# Side-chain swaps in a minibinder against a Caenogastropoda Rieske domain protein

The target is a Rieske domain-containing protein from Caenogastropoda.

Target sequence: MSDTDESLSWFEVGTVEELKGQQCRRLYTPSKQYLALFCVKGSEFYATSAQCPHASGPLDQGDIEDMGNDTYLLTCPSHFYRFDLKTGVSTTGLKLKTYPTEVRDGKVFVKAPELVSIKSIKPLT

Starting minibinder: SSREERLREIDAIIDRFKRQFLRDLRRFVRENRPSAREAIRFARRFMRAWFARAIREAPQHARDLRDLEDAATSLYVRRIARYKAEGRSLLDIQ

Predicted complex (target, then binder):
Amino acid sequence: MSDTDESLSWFEVGTVEELKGQQCRRLYTPSKQYLALFCVKGSEFYATSAQCPHASGPLDQGDIEDMGNDTYLLTCPSHFYRFDLKTGVSTTGLKLKTYPTEVRDGKVFVKAPELVSIKSIKPLT
Amino acid sequence: SSREERLREIDAIIDRFKRQFLRDLRRFVRENRPSAREAIRFARRFMRAWFARAIREAPQHARDLRDLEDAATSLYVRRIARYKAEGRSLLDIQ
Repeated sequence: MSDTDESLSWFEVGTVEELKGQQCRRLYTPSKQYLALFCVKGSEFYATSAQCPHASGPLDQGDIEDMGNDTYLLTCPSHFYRFDLKTGVSTTGLKLKTYPTEVRDGKVFVKAPELVSIKSIKPLT
Repeated sequence: SSREERLREIDAIIDRFKRQFLRDLRRFVRENRPSAREAIRFARRFMRAWFARAIREAPQHARDLRDLEDAATSLYVRRIARYKAEGRSLLDIQ
């Protein structure tokens, strides 16, 4: 599902070679409403809110299971709720916010409502 | 609301599960210095027994607890395997 709206912009977050070595990582934001970046199969990238919609558990510290048929489930480590990595849909009716990603010329881009980075960012004033 | 009450009840059960599982996993690791396979076998046995009891005690939550058992088992099995492969101590698993 596309999460495009007029407030989203594309940001480069790194190269595939830099990012493929870690399955789950935090994307830092000035607002501290962090996103999470995921890599599956060493080359497919997905992005979500880092806050589980159930109780704000840390999805950047979650786990991804390959269910087959091009389906990946992200599990929150707090209460084990699971979300489709691509769509954010869960069986509980909770919806995880997802963000478009693209790989171009070996670089990974995320479409996000504010600057995102794999490194800590100074807050906006 | 009845939905909020249901979620609070399930959250309390899961929080109790995590405390007991991590305590018992850490004790098992300290006492046995297990291989990944041994630790995974321990985790699978713990999950099956613990959640079976939880479902007997709260049958109104059985469907949710079976789903959560599956998710928790998958998560910790993968973590145990990963930590061992990376040379990290299983005592650091959260």

All structures and binding changes here are computed predictions, with nothing measured at the bench.

## 1. R82Y

Per the model, R82Y probably leaves recognition of the target intact. The binder's Arg82, in helix 3, forms a salt bridge with target Asp63, while tyrosine finds no lasting partner. Binder Arg78 and Arg79 also pair with that aspartate, which may be why one bridge can be spared. The starting design remains the parent sequence.

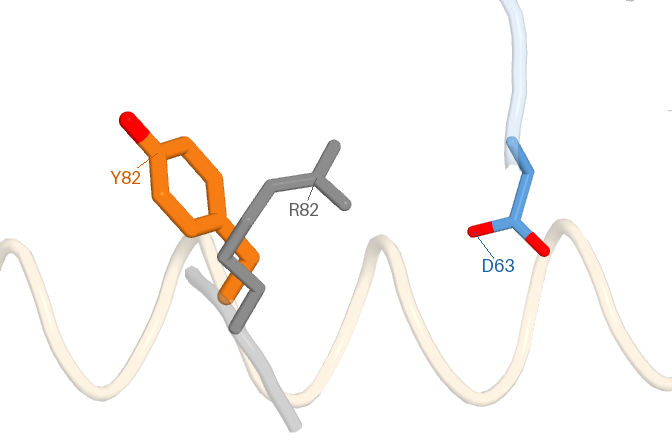
R82Y near target Asp63, with the old side chain in gray, the new one in orange and the target in blue. Throughout, dashed lines are the polar contacts of just the one model drawn; the text follows the consensus of the predictions, so the two can differ.

## 2. A72V

A72V probably impairs binding. The binder's Ala72, in helix 3, rests against the ring of target Phe80. Valine still touches that ring, but its binder neighbor Ala71 no longer does. My reading is that the two extra methyl groups crowd a close fit and nudge the helix away, so alanine stays.

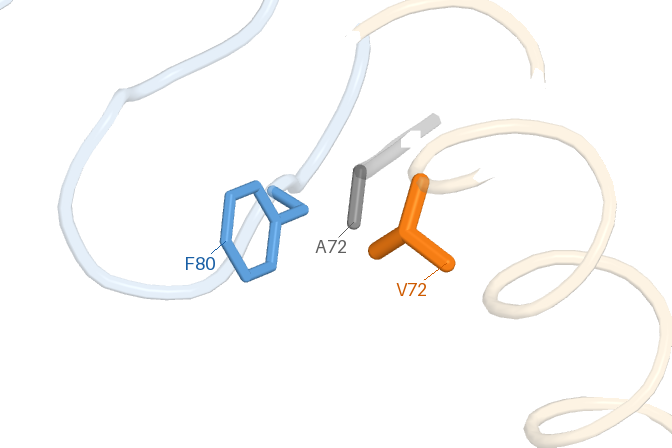
A72V beside target Phe80.

## 3. L75N

Carrying L75N, the binder is predicted to interact with the target more weakly than the parent sequence does. Binder Leu75 reaches from helix 3 across target Asp63, Thr75, Pro77 and Phe80. Asparagine keeps only Phe80, and the hydrogen bond from binder Ser74 to target Glu65 goes too. A polar amide seems a poor substitute for a hydrophobic side chain covering this patch. Leucine is retained.

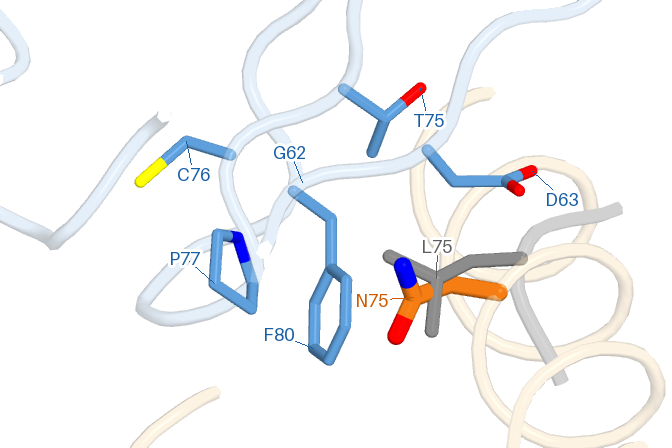
L75N among target Gly62, Asp63, Thr75, Cys76, Pro77 and Phe80.

## 4. R63A

The computed verdict on R63A is that it is inconsequential. This is the binder's Arg63, in helix 3, and neither it nor the alanine holds on to the target. Binder Arg78 picks up some extra contact with target Asp63, to no evident benefit. Little change is what you would expect away from the interface, and the parent sequence stands.

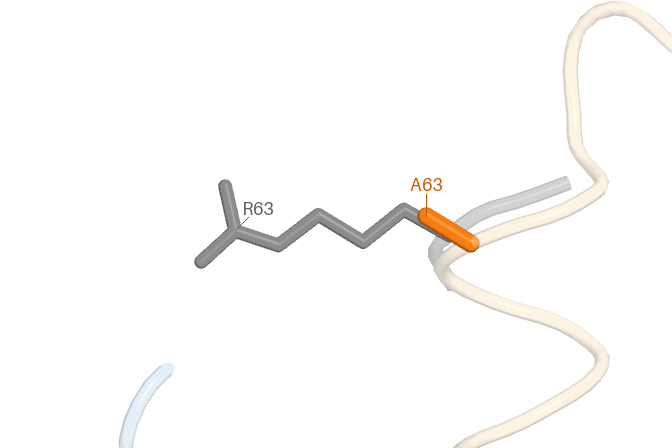
R63A, with no target residue near enough to show.

## 5. Y76A

In this binder, Y76A is predicted to be detrimental to binding. Binder Tyr76, in helix 3, lies against target Phe80, and alanine is too short to maintain the contact. Losing the tyrosine ring presumably leaves part of that hydrophobic side chain uncovered. Tyrosine stays.

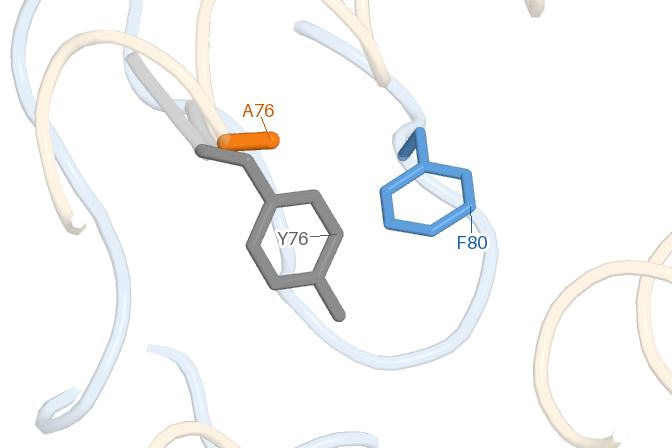
Y76A next to target Phe80.

## 6. A72R

The A72R variant is modelled as engaging the target far less strongly than the parent sequence. The model cannot place it on the target with confidence, so there are no new contacts to read. The likely problem is that a long, charged side chain has to go where the binder's Ala72 fits only a methyl group against target Phe80. The swap is dropped.

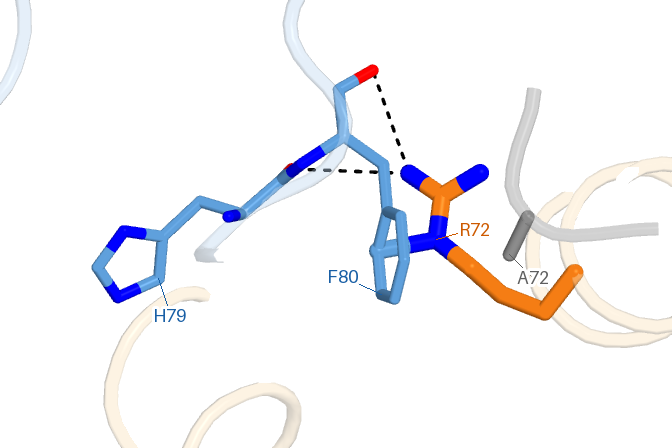
A72R shown with target His79 and Phe80.

## 7. R78A

According to the model, R78A probably impairs recognition of the target. Binder Arg78, in helix 3, makes a salt bridge with target Asp63 and lies along Glu65, whereas alanine only grazes Asp63. Arginine's length and positive charge appear well matched to this acidic strand. Unlike the binder's Arg82, it does not look expendable, and it stays.

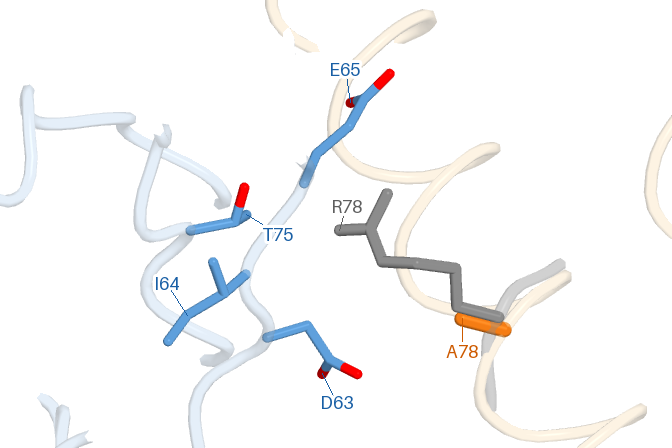
R78A facing target Asp63, Ile64, Glu65 and Thr75.

## 8. R82K

R82K is predicted to make essentially no difference to binding. Lysine preserves the positive charge at binder position 82 but does not sustain arginine's salt bridge to target Asp63. Two chemically different replacements have now given up that bridge at no apparent cost, which suggests it contributes little. The parent sequence is unchanged.

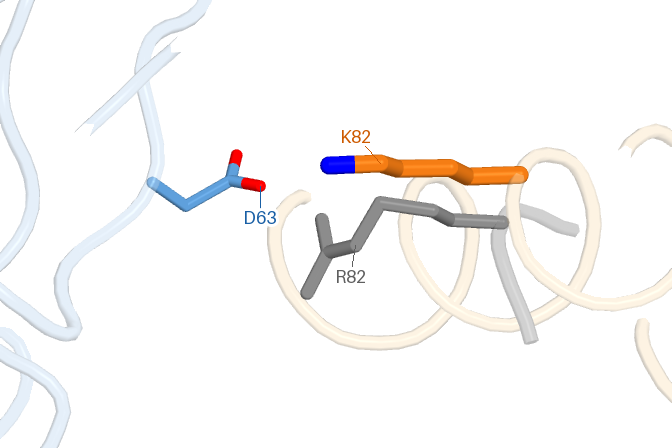
R82K near target Asp63.

## 9. R3F

With R3F, the binder's predicted interaction with the target roughly matches that of the parent sequence. Binder Arg3, at the start of helix 1, donates a hydrogen bond to the backbone of target Thr92. Phenylalanine's ring cannot do that and settles into no other contact. An exposed bond near a chain end competes with water and may be worth little. With nothing gained, the swap is not kept.

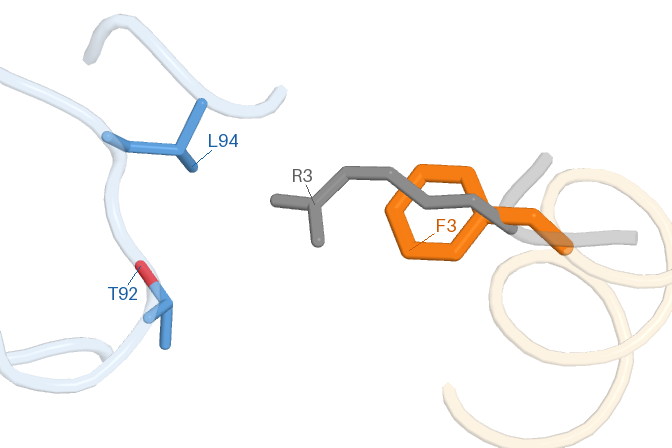
R3F near target Thr92 and Leu94.

## 10. K18E

For K18E, the computed verdict is strongly detrimental. Binder Lys18, in helix 1, hydrogen bonds to the backbone of target Pro77 and leans against Phe80. The glutamate variant yields no reliable bound structure. Proline's backbone offers a carbonyl oxygen, which suits lysine's ammonium group, so a plausible explanation is that glutamate removes the donor and puts negative charge by that oxygen. Lysine stays.

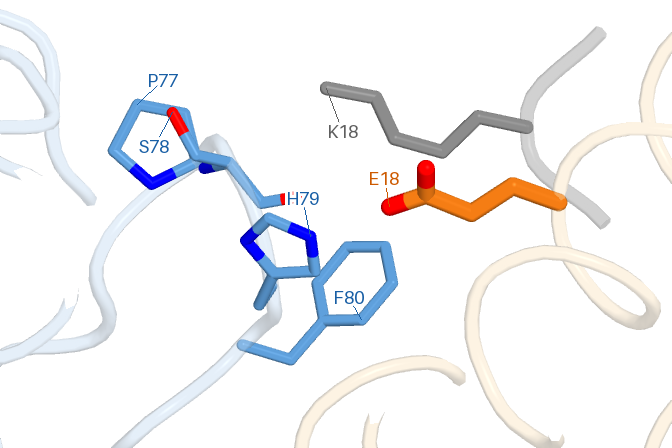
K18E alongside target Pro77, Ser78, His79 and Phe80.

## 11. A72E

Applied to this binder, A72E is predicted to be highly detrimental to binding. As with arginine here, the model finds no convincing way to seat the variant. Since both charges fare badly and neutral valine also loses ground, the common factor is probably lack of room between binder position 72 and target Phe80. Burying a charge would add to the cost. Ala72 is kept.

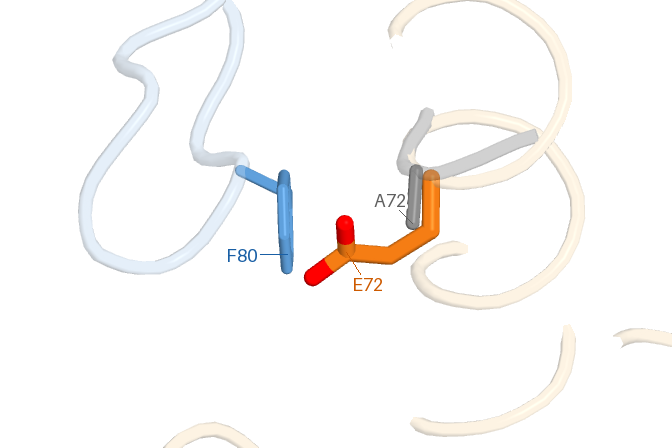
A72E beside target Phe80, with the variant overlaid on the earlier design's pose.

## 12. I10V

In the prediction, the I10V variant engages the target more strongly than the parent sequence does. Binder Ile10, in helix 1, only brushes target Tyr81, and valine, one carbon smaller, does the same. The contacts do not explain the gain. I10V is carried forward as the new parent sequence.

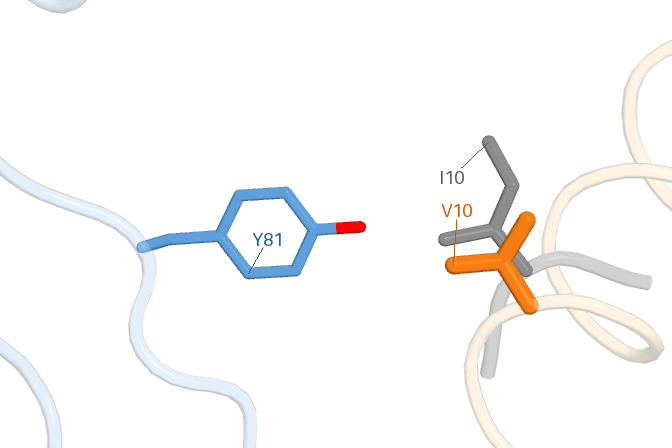
I10V near target Tyr81.

## 13. A71P

Per the model, A71P probably enhances recognition of the target by a large margin. Binder Ala71, in helix 3, touches target Phe80 and Arg82, and proline has the same two partners, so the contacts alone do not account for the gain. Its ring may fit that surface more snugly, or its restricted backbone may shape the helix favorably. Proline usually disrupts helices, so I would not generalize from this. The parent sequence now carries I10V and A71P.

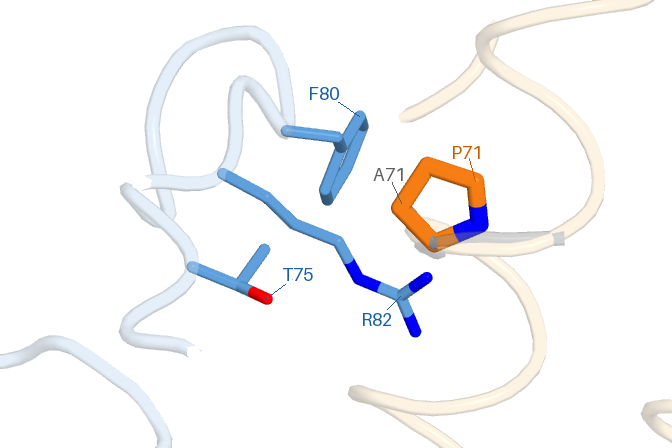
A71P with target Thr75, Phe80 and Arg82.

## 14. R79K

R79K probably weakens binding in the model. In the current parent sequence, binder Arg79 hydrogen bonds from helix 3 to the backbone of target Gln61. Lysine keeps that bond and touches Asp63, while binder Arg82 gains a bond to the target's Gly62 backbone.

The losses are farther off: binder Lys18 lets go of target Pro77 and Phe80, and binder Leu68 leaves target Tyr81. This suggests the shorter side chain shifts how the whole binder sits, even with the charge conserved. Arginine stays.

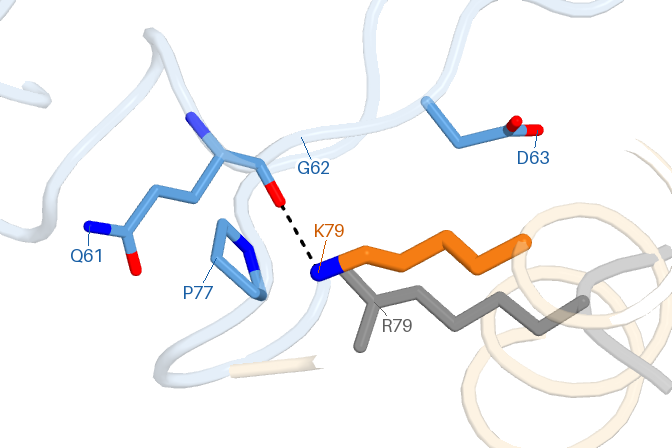
R79K among target Gln61, Gly62, Asp63 and Pro77.

## 15. A72V

Carrying A72V, now on top of I10V and A71P, the binder is expected to interact with the target far more weakly than the parent sequence does. Valine again touches target Phe80 as alanine did, but three binder neighbors lose contacts with the target: Pro71 with Phe80, Leu68 with Tyr81, and Asp70 its salt bridge with Arg82. A new bridge from binder Arg78 to target Glu65 does not compensate. Crowding is again the likely cause, and the swap is discarded.

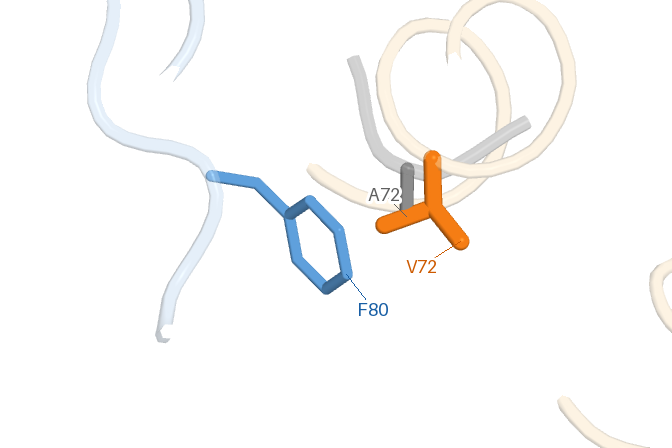
A72V beside target Phe80, in the binder carrying I10V and A71P.

## 16. A72P

The predicted verdict on A72P is severely detrimental. Proline keeps alanine's contact with target Phe80, yet along helix 3 the binder's Leu68 loses target Tyr81, Leu75 loses Pro77, and Arg78 loses some of its contact with Asp63. Proline is bulkier than alanine, like every replacement tried here, and two prolines in a row may also distort the helix. Ala72 stays.

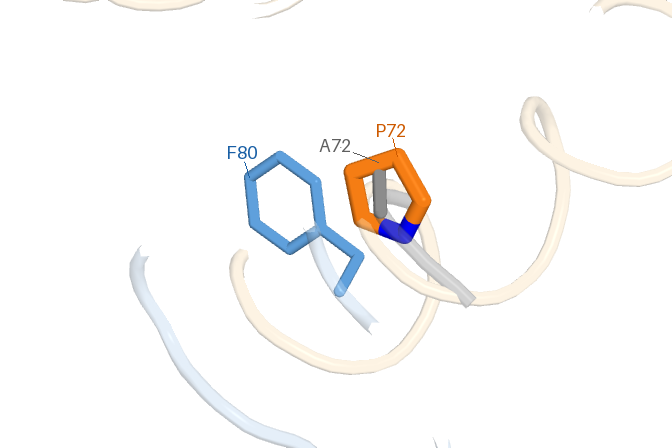
A72P next to target Phe80.

## 17. L75F

Applied to the parent sequence, L75F is predicted to be beneficial for binding. Phenylalanine keeps all of binder Leu75's target partners (Asp63, Thr75, Pro77 and Phe80) and extends to Gly62. Binder Arg79 also gains a hydrogen bond to the Gly62 backbone, although binder Asp70 loses its salt bridge with target Arg82.

Taken with the asparagine variant, this suggests the patch rewards broad hydrophobic coverage, which a flat ring supplies well. L75F joins I10V and A71P in the parent sequence.

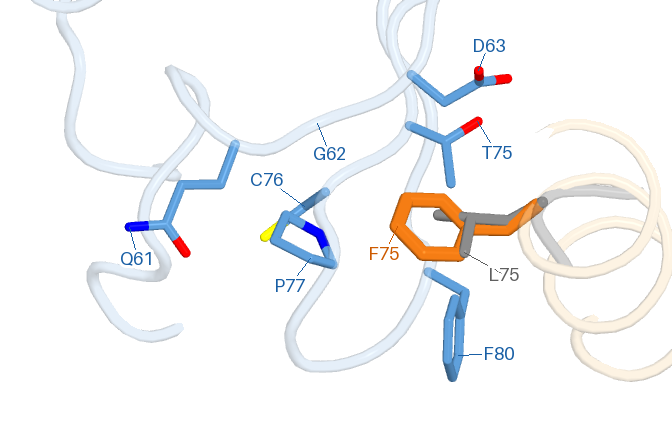
L75F among target Gln61, Gly62, Asp63, Thr75, Cys76, Pro77 and Phe80.

## 18. P71A

The P71A variant is computed to engage the target less strongly than the parent sequence. Binder Pro71 touches target Phe80 and Arg82, while the restored alanine reaches only Arg82. Binder Lys18 also loses a hydrogen bond to the backbone of target Ser78, and binder Leu68 slips off target Tyr81.

The salt bridge between binder Asp70 and target Arg82 returns without making up the difference. Proline therefore seems to help seat the binder even with Phe75 present, and it is kept.

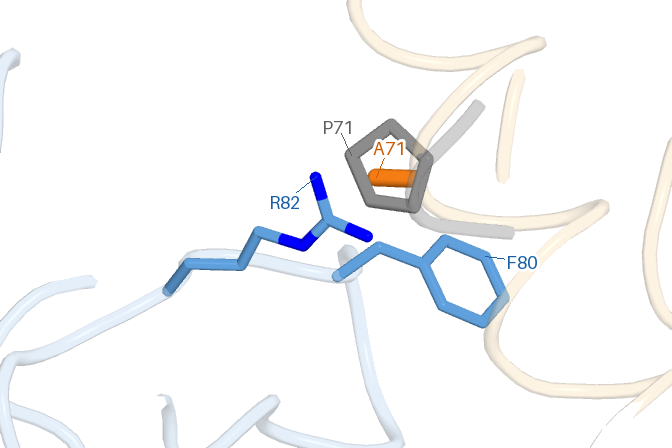
P71A with target Phe80 and Arg82.

## What this target wants from a binder

The best design overall combines I10V, A71P and L75F. It is predicted to bind far better than the starting design, with a confidently modelled interface.

Final sequence: SSREERLREVDAIIDRFKRQFLRDLRRFVRENRPSAREAIRFARRFMRAWFARAIREAPQHARDLRDLEDPATSFYVRRIARYKAEGRSLLDIQ

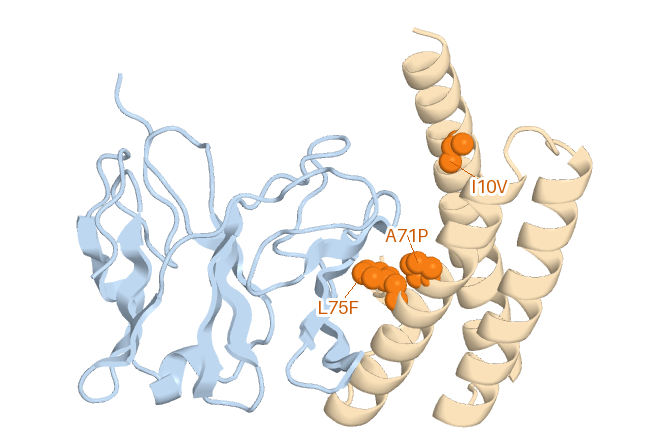
The final complex, with the target in pale blue, the binder in pale orange and the side chains that differ from the start as orange spheres.

Above all, the predictions favor a close hydrophobic enclosure for target Phe80. The binder builds it from Ile14, Phe17 and the aliphatic part of Lys18 in helix 1, plus Pro71, Ala72, Phe75 and Tyr76 in helix 3. The preferred size differs by position: large aromatics at 75 and 76, proline over alanine at 71, and a very small side chain at 72. Valine is favored over isoleucine at binder position 10, for reasons the contacts do not reveal.

Around that core, the predictions favor long, positively charged hydrogen bond donors. Binder Lys18 meets the backbone of target Pro77 and Ser78, Arg78 pairs with Asp63 and bonds to the Ile64 backbone, and Arg79 reaches the backbone of Gln61 and Gly62.

Several other modelled contacts were never tested by a direct swap. The binder's Asp11, Asp15 and Ser74 hydrogen bond to target His54, His79 and Glu65, respectively, and its Leu68 rests against target Tyr81. Binder positions 3, 63 and 82 tolerate the replacements tried.

The predictions argue against anything larger than alanine at binder position 72, an acidic residue at 18, a small polar one at 75, trimming 76 or 78 to alanine, and even lysine at 79. They also give little reason to chase every salt bridge, since those from binder Asp70 and Arg82 appear to matter less than the fit around target Phe80.